The target is a DUF1801 domain-containing protein from the bacterium Shimia. The site on it is formed mainly by helices and their adjoining loops, and it mixes nonpolar side chains with polar and charged ones.

Target sequence: MTVSSYIDSLPPAPRAHLNLLQQIIRNAADTSAATPLTENLKWGQPSYAPPKGMGTPIRLSWSEKTPDHVAFLVHCQTSLVEEWRLMFGETYVFDGNRAVHLQVAQPLPKDALHQMAVMALTYHTRKP

The starting design, a helical minibinder of 82 residues: SDAERARRSKRRFARLSQQAVRLLGRLARNPALRRELRKAERKFRRIVARFARAVRRGYNKRAFRREIDALESLVDDMAPAN

A model of the two together, with the target as the first chain:
């Protein structure tokens, strides 16, 4: 199964959200020069990995068990979700150190998600 | 108390960060400014990473002020002239 066939298999609303999130991730990689992205399924979830040494992968998920949101995931060992909490306070729902949850019934906050994506895709370039 | 000062500093940092995100979104709408956008985004994520590390160490007035001032300067640099 490919990333596109996985996304196409979803119900219309989460499918629309994941398609838009994929576009946001691809645009963030382009504007930050974190290219090329390696796009494949990891653990059954779409994964978007920047070049090695530049950043850390983003994963997307949706589950029938929690149908009201999609998840935008990063490695839990990064400081990314901690940083996002400092940037946004309680504006978004964060899950542990690994995800922001995005309501399927709400429009995606594109500018915020662009910055979250840039931060993940360039995670290793911000140290001297 | 240090706990109250830390909470106030985090709220200010969050407010400035959200201003920065909006201003960066404006820059992103102009493809001619991609190089400037990339530079501004790099500065922003470095400030956020340094502030997160400062928070982990516990409240330190000088360390928190340094990063808040850096973020204020970045926001000011990106703000449109009036």
């Amino acid at each position: 199964m490919t990333v596109s066939s996985y996304i196409d298999s979803l119900p219309p609303a989460p499918r629309a959200h994941l398609n838009l999130l994929q576009q946001i991730i691809r645009n963030a990689a382009d504007t930050s020069a974190a290219t090329p992205l390696t796009e494949n399924l990891k653990w059954g979830q779409p994964s978007y990995a920047p070049p090695k040494g530049m950043g850390t992968p983003i994963r997307l998920s949706w589950s029938e068990k929690t149908p009201d949101h999609v998840a935008f995931l990063v490695h839990c060992q990064t400081s990314l979700v901690e940083e996002w909490r400092l940037m946004f306070g309680e504006t978004y729902v964060f899950d542990g150190n690994r995800a922001v949850h995005l309501q399927v019934a709400q429009p995606l906050p594109k500018d915020a998600l662009h910055q979250m994506a840039v931060m993940a895709l360039t995670y290793h370039t911000r140290k001297p | 108390s240090d706990a109250e000062r830390a909470r106030r500093s985090k709220r200010r940092f969050a407010r400035l960060s959200q201003q920065a995100v909006r201003l960066l979104g404006r820059l992103a709408r102009n493809p001619a400014l991609r190089r400037e956008l990339r530079k501004a985004e790099r500065k922003f994520r470095r400030i956020v990473a340094r502030f997160a590390r400062a928070v982990r160490r516990g409240y330190n007035k000088r360390a928190f002020r340094r990063e808040i001032d850096a973020l204020e300067s970045l926001v000011d640099d990106m703000a449109p002239a009036n």

All structures and binding effects described here come from computation rather than experiment. Each trial edits the working design, meaning the best binder so far, and is judged against it.

Trial 1 changes alanine 14 to glutamine in the binder's first helix and alanine 52 to arginine in its second. Predicted affinity decreases sharply. Ala14 only grazes target Leu86, Met87 and Gly89, and Ala52 sits just as lightly against target Glu82, Glu83 and Leu86. Longer side chains might reach further, but the variant cannot be placed reliably, so no contacts explain the loss.

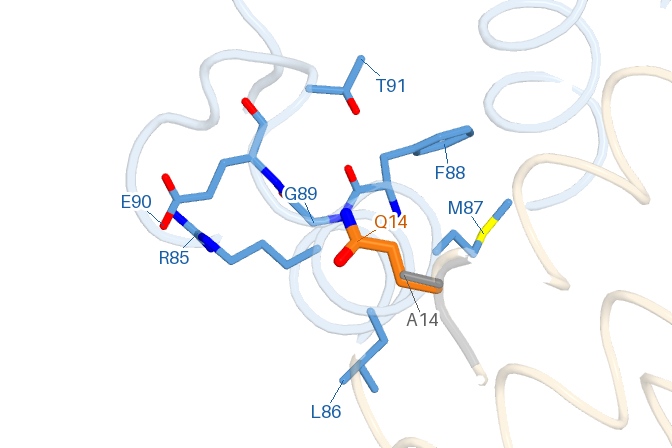
Alanine 14 to glutamine, overlaid on the earlier pose near target Leu86, Met87 and Gly89, with the old side chain gray, the new one orange and target residues blue. Only one of the repeated predictions is pictured each time, with dashes for its possible hydrogen bonds; the text follows the consensus of the predictions, so the two can differ.

Trial 2 changes valine 21 to glutamine, arginine 34 to tyrosine and alanine 49 to aspartate. The predicted effect is strongly negative. Beforehand, Val21 rests against target Phe88, Asp111 and Gln115, Arg34 forms a salt bridge with target Asp30, and Ala49 meets target Arg126. Afterward the binder sits differently, and none of the new residues holds a contact. Losing a nonpolar contact or a charge pair could each contribute.

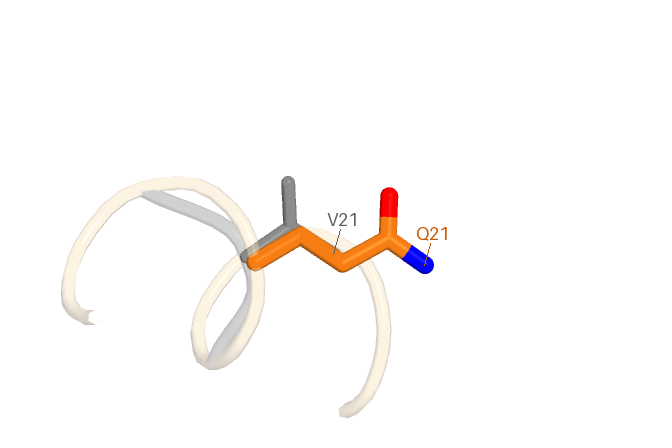
Valine 21 to glutamine, with the old binder superimposed on the new pose.

Trial 3 pairs glycine 25 to alanine with alanine 52 to arginine, and the modelled interaction gets much weaker. Gly25, in the first helix, lies just within reach of target Asp111. Alanine usually suits a helix better than glycine, and arginine could complement the target's nearby glutamates, yet no dependable binding geometry emerges. The starting design stays in place.

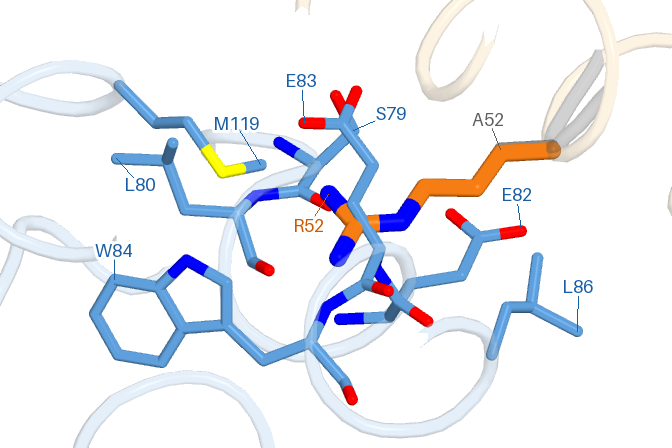
Alanine 52 to arginine, overlaid on the earlier pose near target Ser79, Glu82, Glu83 and Leu86.

Trial 4 combines alanine 14 to glutamine, leucine 37 to tyrosine and alanine 52 to arginine. Predicted affinity increases, and this becomes the working design. Gln14 now lies against target Met87, Phe88 and Gly89. In the second helix, Tyr37 settles on target Thr31, which leucine only brushed. Arg52 stretches across target Ser79, Glu82, Glu83 and Leu86, forming a salt bridge with Glu82. Elsewhere, binder Lys10 leaves target Leu86, and binder Glu41 loses its hydrogen bond to target His114 while gaining contact with Val118.

Only Tyr37 separates this variant from trial 1, so it makes the difference in this combination. Its larger ring may steady an arrangement in which the other two side chains can engage.

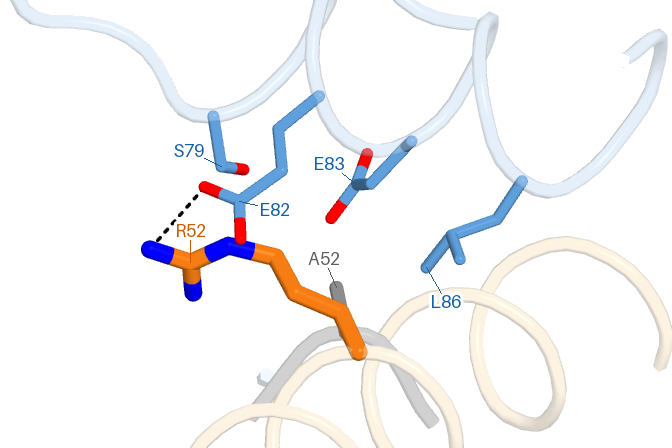
Alanine 52 to arginine, shown with target Ser79, Glu82, Glu83 and Leu86.

Trial 5 changes phenylalanine 13 to methionine and arginine 56 to lysine. The predicted effect is negative, and neither edit is kept. Either residue at binder position 13 only skims target Leu86. Arg56 has a salt bridge with target Glu82, which the shorter lysine hardly reaches. That loss might matter, but its effect cannot be separated from the edit at 13.

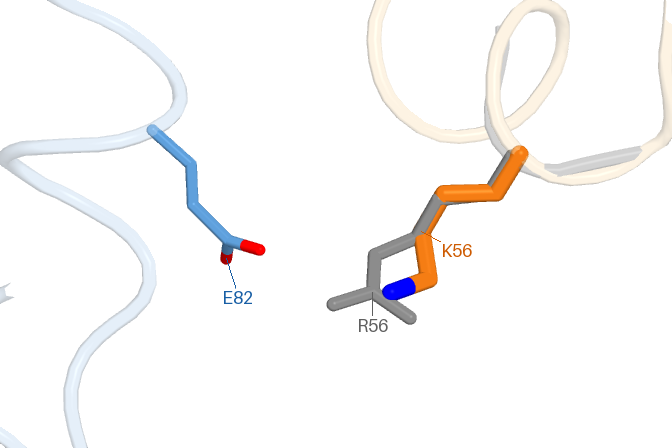
Arginine 56 to lysine beside target Glu82.

In trial 6, the edits are tyrosine 37 to leucine, phenylalanine 51 to tryptophan and arginine 52 to lysine. The modelled interaction gets far weaker. The binder adopts another pose, with Leu37 against target Trp43 instead of Thr31. Trp51 lacks the contact Phe51 made with target Leu86, and Lys52 keeps none of arginine's partners. Removing Tyr37 is a plausible cause given trial 4, though the two conservative-looking edits may share the blame.

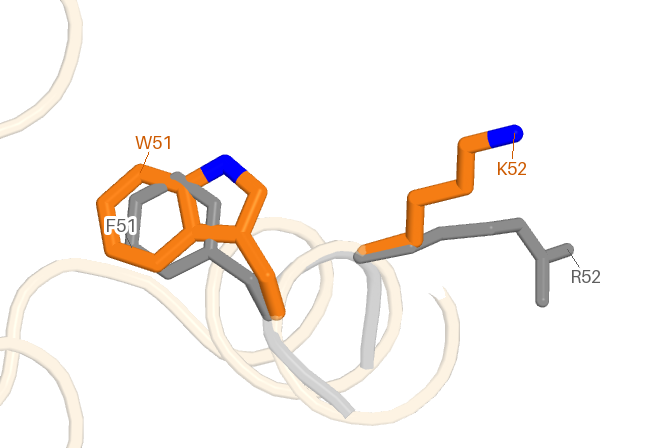
Arginine 52 to lysine and phenylalanine 51 to tryptophan, with the old binder superimposed on the new pose.

Trial 7 changes glutamine 14 to methionine and serine 17 to isoleucine, and predicted affinity decreases greatly. Both original residues touch target Met87, with Gln14 also reaching Phe88 and Gly89. Greasier side chains seem a natural match for this nonpolar patch, but the variant has no trustworthy placement, leaving the reason unclear.

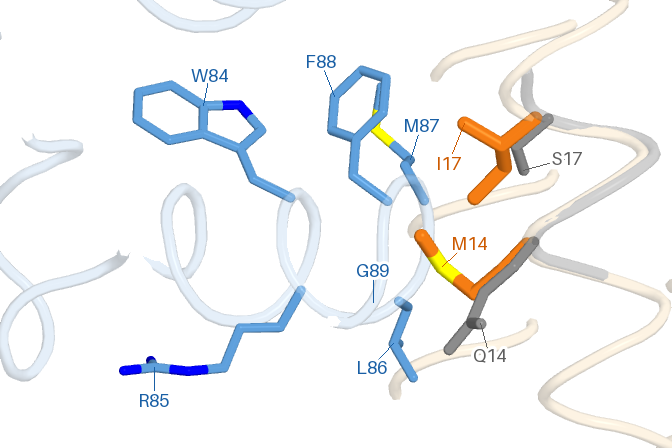
Glutamine 14 to methionine and serine 17 to isoleucine, overlaid on the earlier pose near target Met87, Phe88 and Gly89.

Trial 8 changes alanine 28 to histidine and arginine 53 to methionine. The predicted effect is about neutral. His28 leans on target His114, which alanine only grazed, and binder Arg50 picks up target Pro128. Position 53 has no lasting target contact in either form. Added contacts do not necessarily improve a design, and these edits are left behind.

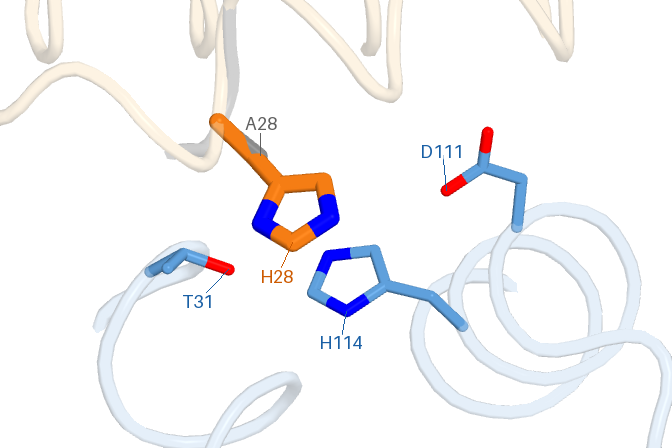
Alanine 28 to histidine, shown with target Thr31, Asp111 and His114.

Trial 9 changes glutamine 14 to alanine and glutamate 41 to alanine. The modelled interaction gets much weaker. The edits remove the glutamine that lies along target Met87, Phe88 and Gly89, and the glutamate that hydrogen-bonds to target Gln115 and touches Val118. No reliable pose remains, perhaps because two separate parts of the interface are trimmed at once.

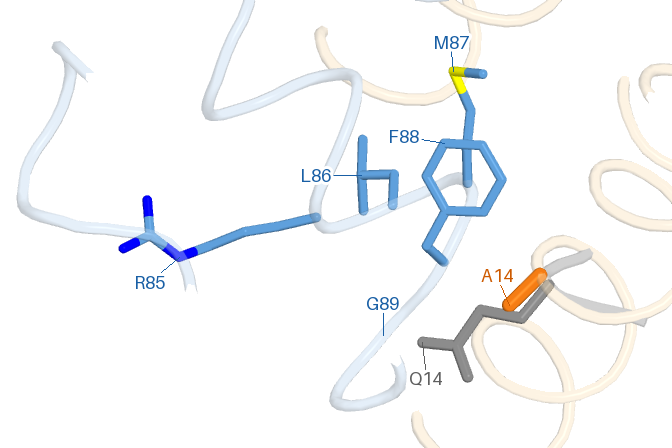
Glutamine 14 to alanine, overlaid on the earlier pose near target Met87, Phe88 and Gly89.

Trial 10 brings together valine 21 to leucine, leucine 24 to phenylalanine and phenylalanine 44 to aspartate, with a strongly negative predicted effect. All three original residues lie by target Gln115, Leu24 only marginally, and Phe44 also covers target Met87. The variant's placement is uncertain, so crowding from the larger residues and the cost of a charge beside methionine are only possible explanations.

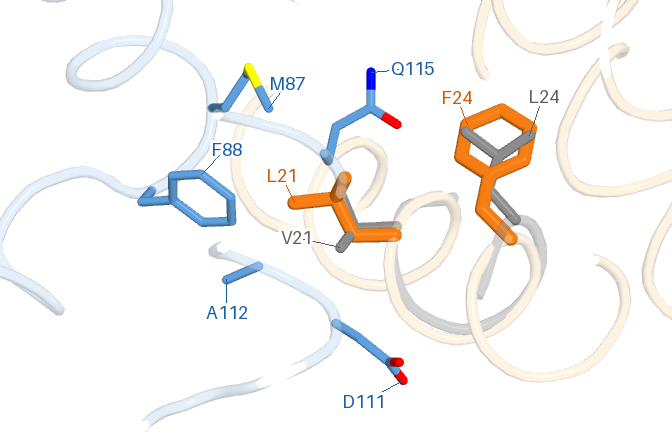
Valine 21 to leucine and leucine 24 to phenylalanine, overlaid on the earlier pose near target Phe88, Asp111 and Gln115.

Trial 11 changes arginine 45 to alanine and arginine 53 to glutamate, both in the second helix. The modelled interaction gets stronger, and both edits are carried forward. Arg45 lay against target Met119 and Arg126 and hydrogen-bonded to Thr122, whereas Ala45 keeps only the Arg126 contact. Binder Glu41 gains packing against target Gln115, and position 53 still has no steady partner. Less positive charge near target Arg126 may outweigh the lost hydrogen bond, although neither edit is tested alone.

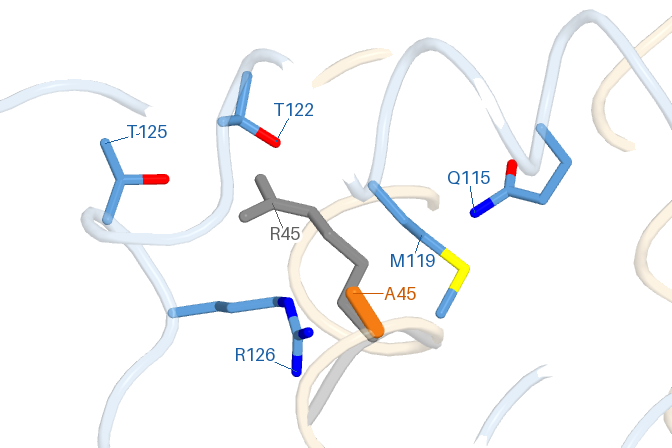
Arginine 45 to alanine, shown with target Met119, Thr122 and Arg126.

Trial 12 changes phenylalanine 13 to asparagine, glutamine 14 to tyrosine and valine 21 to phenylalanine. Predicted affinity decreases steeply. Phe13 has little contact with target Leu86, while Gln14 and Val21 both meet target Phe88. Aromatic rings may be too bulky there, and asparagine is a poor helix former, but there is no dependable structure to check either idea against.

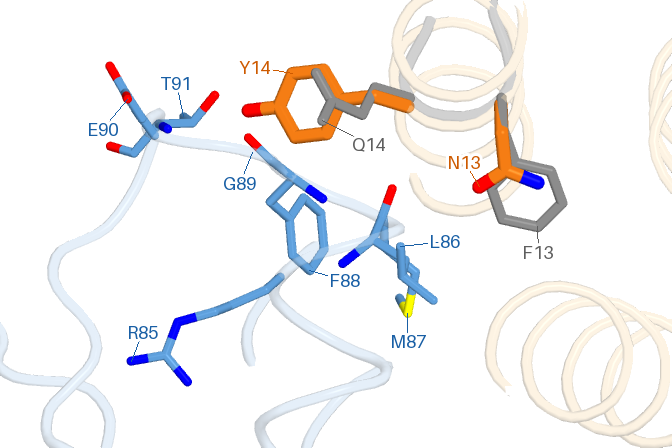
Glutamine 14 to tyrosine and phenylalanine 13 to asparagine, overlaid on the earlier pose near target Leu86, Met87 and Phe88.

Trial 13 changes glutamate 41 to glutamine and proline 80 to alanine. The predicted effect is positive, and the working design takes on both edits. Gln41 stays against target Val118 but gives up the hydrogen bond and packing with target Gln115. Binder position 80, in the third helix, has no stable target contact before or after. The contacts do not explain the gain, which might come from removing an interface charge or from replacing a helix-disrupting proline.

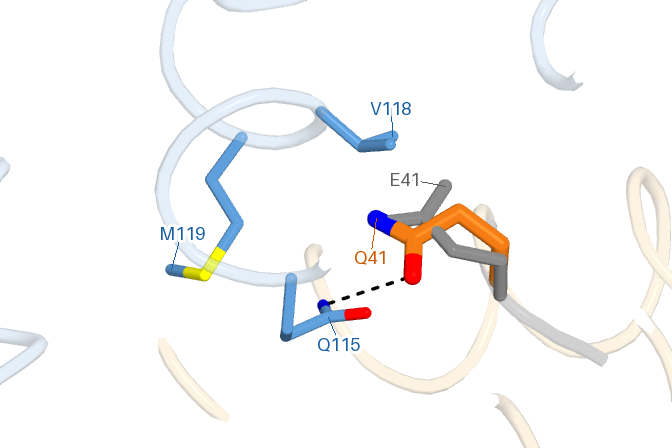
Glutamate 41 to glutamine, shown with target Gln115, Val118 and Met119.

Trial 14 changes phenylalanine 44 to methionine and arginine 46 to phenylalanine, leaving predicted affinity about the same. Met44 retains target Met87 but loses Gln115, and Phe46 rests on target Lys127 and Pro128, where arginine met Arg126. Both positions appear to accept alternatives, unless the effects cancel. The working design is unchanged.

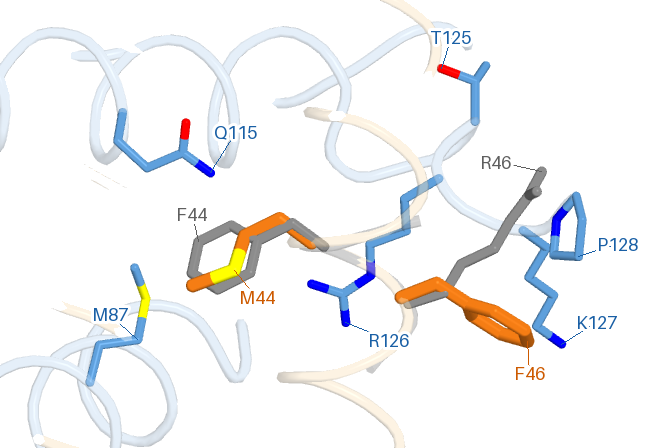
Arginine 46 to phenylalanine and phenylalanine 44 to methionine, shown with target Met87, Gln115, Arg126, Lys127 and Pro128.

In trial 15, the edits are arginine 38 to leucine and phenylalanine 44 to serine. The modelled interaction holds roughly steady, and neither is adopted. Arg38 hydrogen-bonds to the backbone of target Asp30 and Thr31, while Leu38 touches target Ser32 instead. Ser44 loses target Met87 and scarcely reaches Gln115. The ring at 44 thus looks dispensable here, suggesting that its removal alone does not account for trial 10.

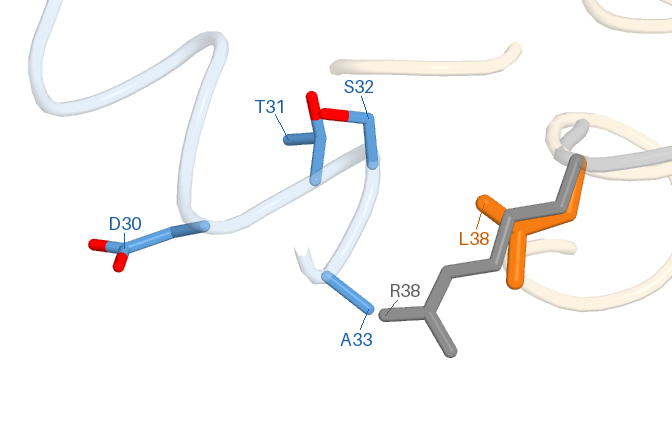
Arginine 38 to leucine, shown with target Asp30, Thr31, Ser32 and Ala33.

Trial 16 changes valine 21 to leucine and arginine 52 to lysine. Predicted affinity decreases. Leu21 keeps target Phe88 and Gln115 but trades Asp111 for Met87. Lys52 loses target Ser79 and the salt bridge with Glu82. Binder Gln18 gains contacts with target Met87 and Phe88, but binder Gln14 leaves Met87, and binder Ala28 and Tyr37 lose their hold on target His114. Lysine may be a poor substitute for arginine's broad charged group, or leucine may nudge the first helix.

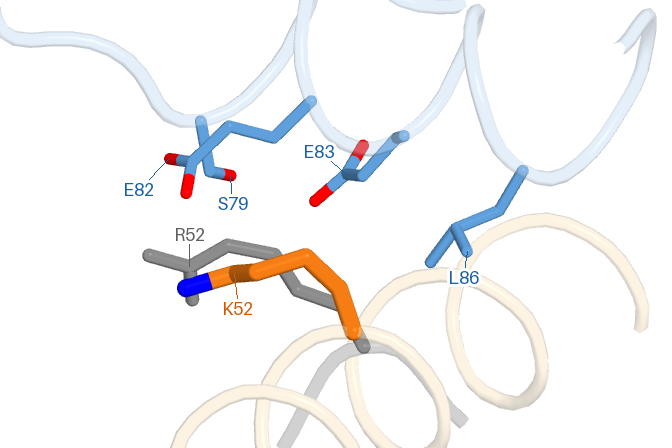
Arginine 52 to lysine, shown with target Ser79, Glu82, Glu83 and Leu86.

Trial 17 changes alanine 45 to aspartate and arginine 46 to tryptophan. The predicted effect is essentially neutral, so the working design stands. Asp45 adds a salt bridge to the existing contact with target Arg126, but sits near the like-charged target Glu83. Trp46 moves from target Arg126 to Lys127 and Pro128. Binder Arg52 switches its salt bridge from target Glu82 to Glu83 and nears Arg126, while the contacts with target His114 lapse. The gains and costs plausibly offset each other.

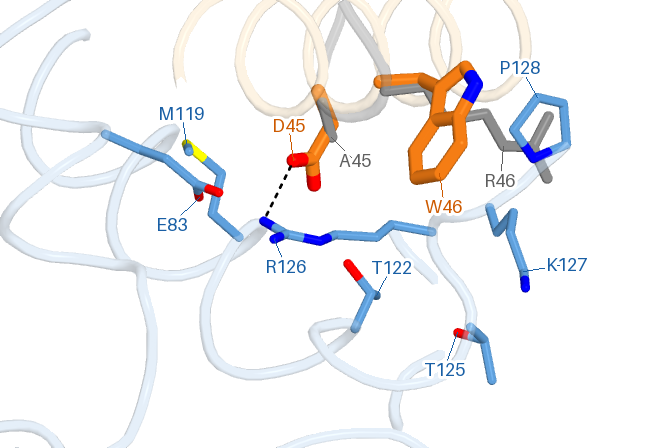
Arginine 46 to tryptophan and alanine 45 to aspartate, shown with target Glu83, Arg126, Lys127 and Pro128.

Trial 18 changes serine 17 to alanine and arginine 56 to lysine. Predicted affinity hardly moves, and the edits are not kept. Ala17 meets target Met87 as serine did, so the hydroxyl seems unnecessary, although binder Gln14 loses that partner. Lys56 again lacks the salt bridge with target Glu82, which cautions against blaming trial 5 on that loss alone.

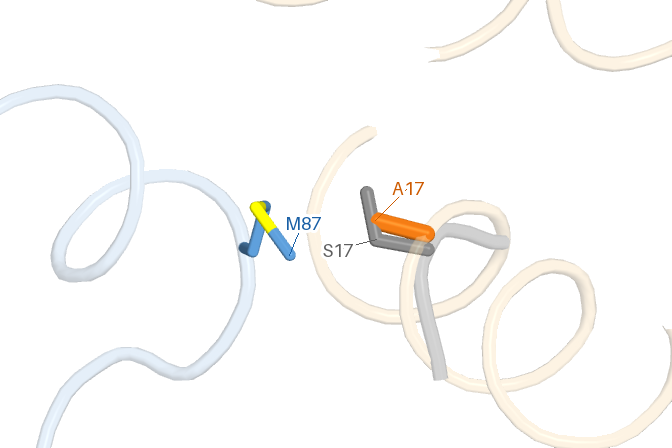
Serine 17 to alanine beside target Met87.

Trial 19 changes valine 48 to lysine and phenylalanine 51 to isoleucine. The modelled interaction gets far weaker. Val48 nestles against target Glu83 and Met87, and Phe51 against target Leu86. The variant cannot be positioned with confidence. Lysine may push a charge into nonpolar packing, and isoleucine may lack the ring's reach.

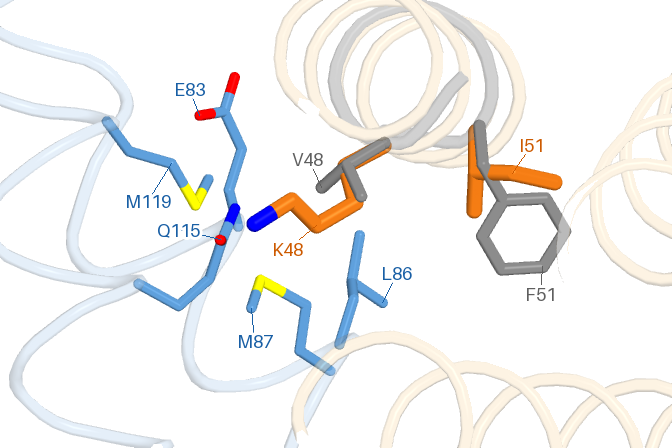
Valine 48 to lysine and phenylalanine 51 to isoleucine, overlaid on the earlier pose near target Glu83, Leu86 and Met87.

The best design overall comes from trial 13. It differs from the start by Gln14, Tyr37, Gln41, Ala45, Arg52, Glu53 and Ala80. Its predicted affinity is far higher than the starting design's, and its interface is modelled with confidence.

Final sequence: SDAERARRSKRRFQRLSQQAVRLLGRLARNPALRREYRKAQRKFARIVARFREAVRRGYNKRAFRREIDALESLVDDMAAAN

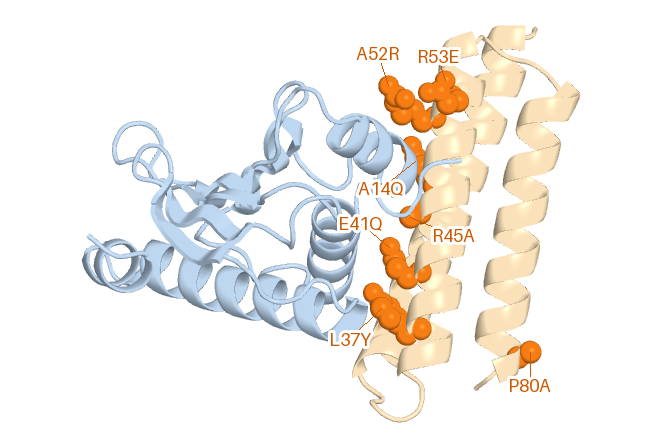
The whole final complex, with the target pale blue, the binder pale orange and the side chains that differ from the start as orange spheres.

The predictions favor a binder that covers target Leu86, Met87 and Phe88 with glutamine at 14, a small residue at 17, valines at 21 and 48, and phenylalanine at 51. Around that patch, they favor Tyr37 against target Thr31 and His114, and arginine at 52 beside target Glu82 and Glu83. Tyr37 has the most direct support, since the other preferences rest on combined edits. Binder Arg29 also pairs with target Asp111, though it is never varied.

The favored design has neutral glutamine at 41 and a short side chain at 45, facing target Arg126, while binder positions 28, 38, 44 and 46 tolerate some substitution without gain. The predictions argue against combinations that put larger hydrophobic groups at 14, 17 or 21, a polar residue at 21, aspartate at 44, or lysine at 48 or 52.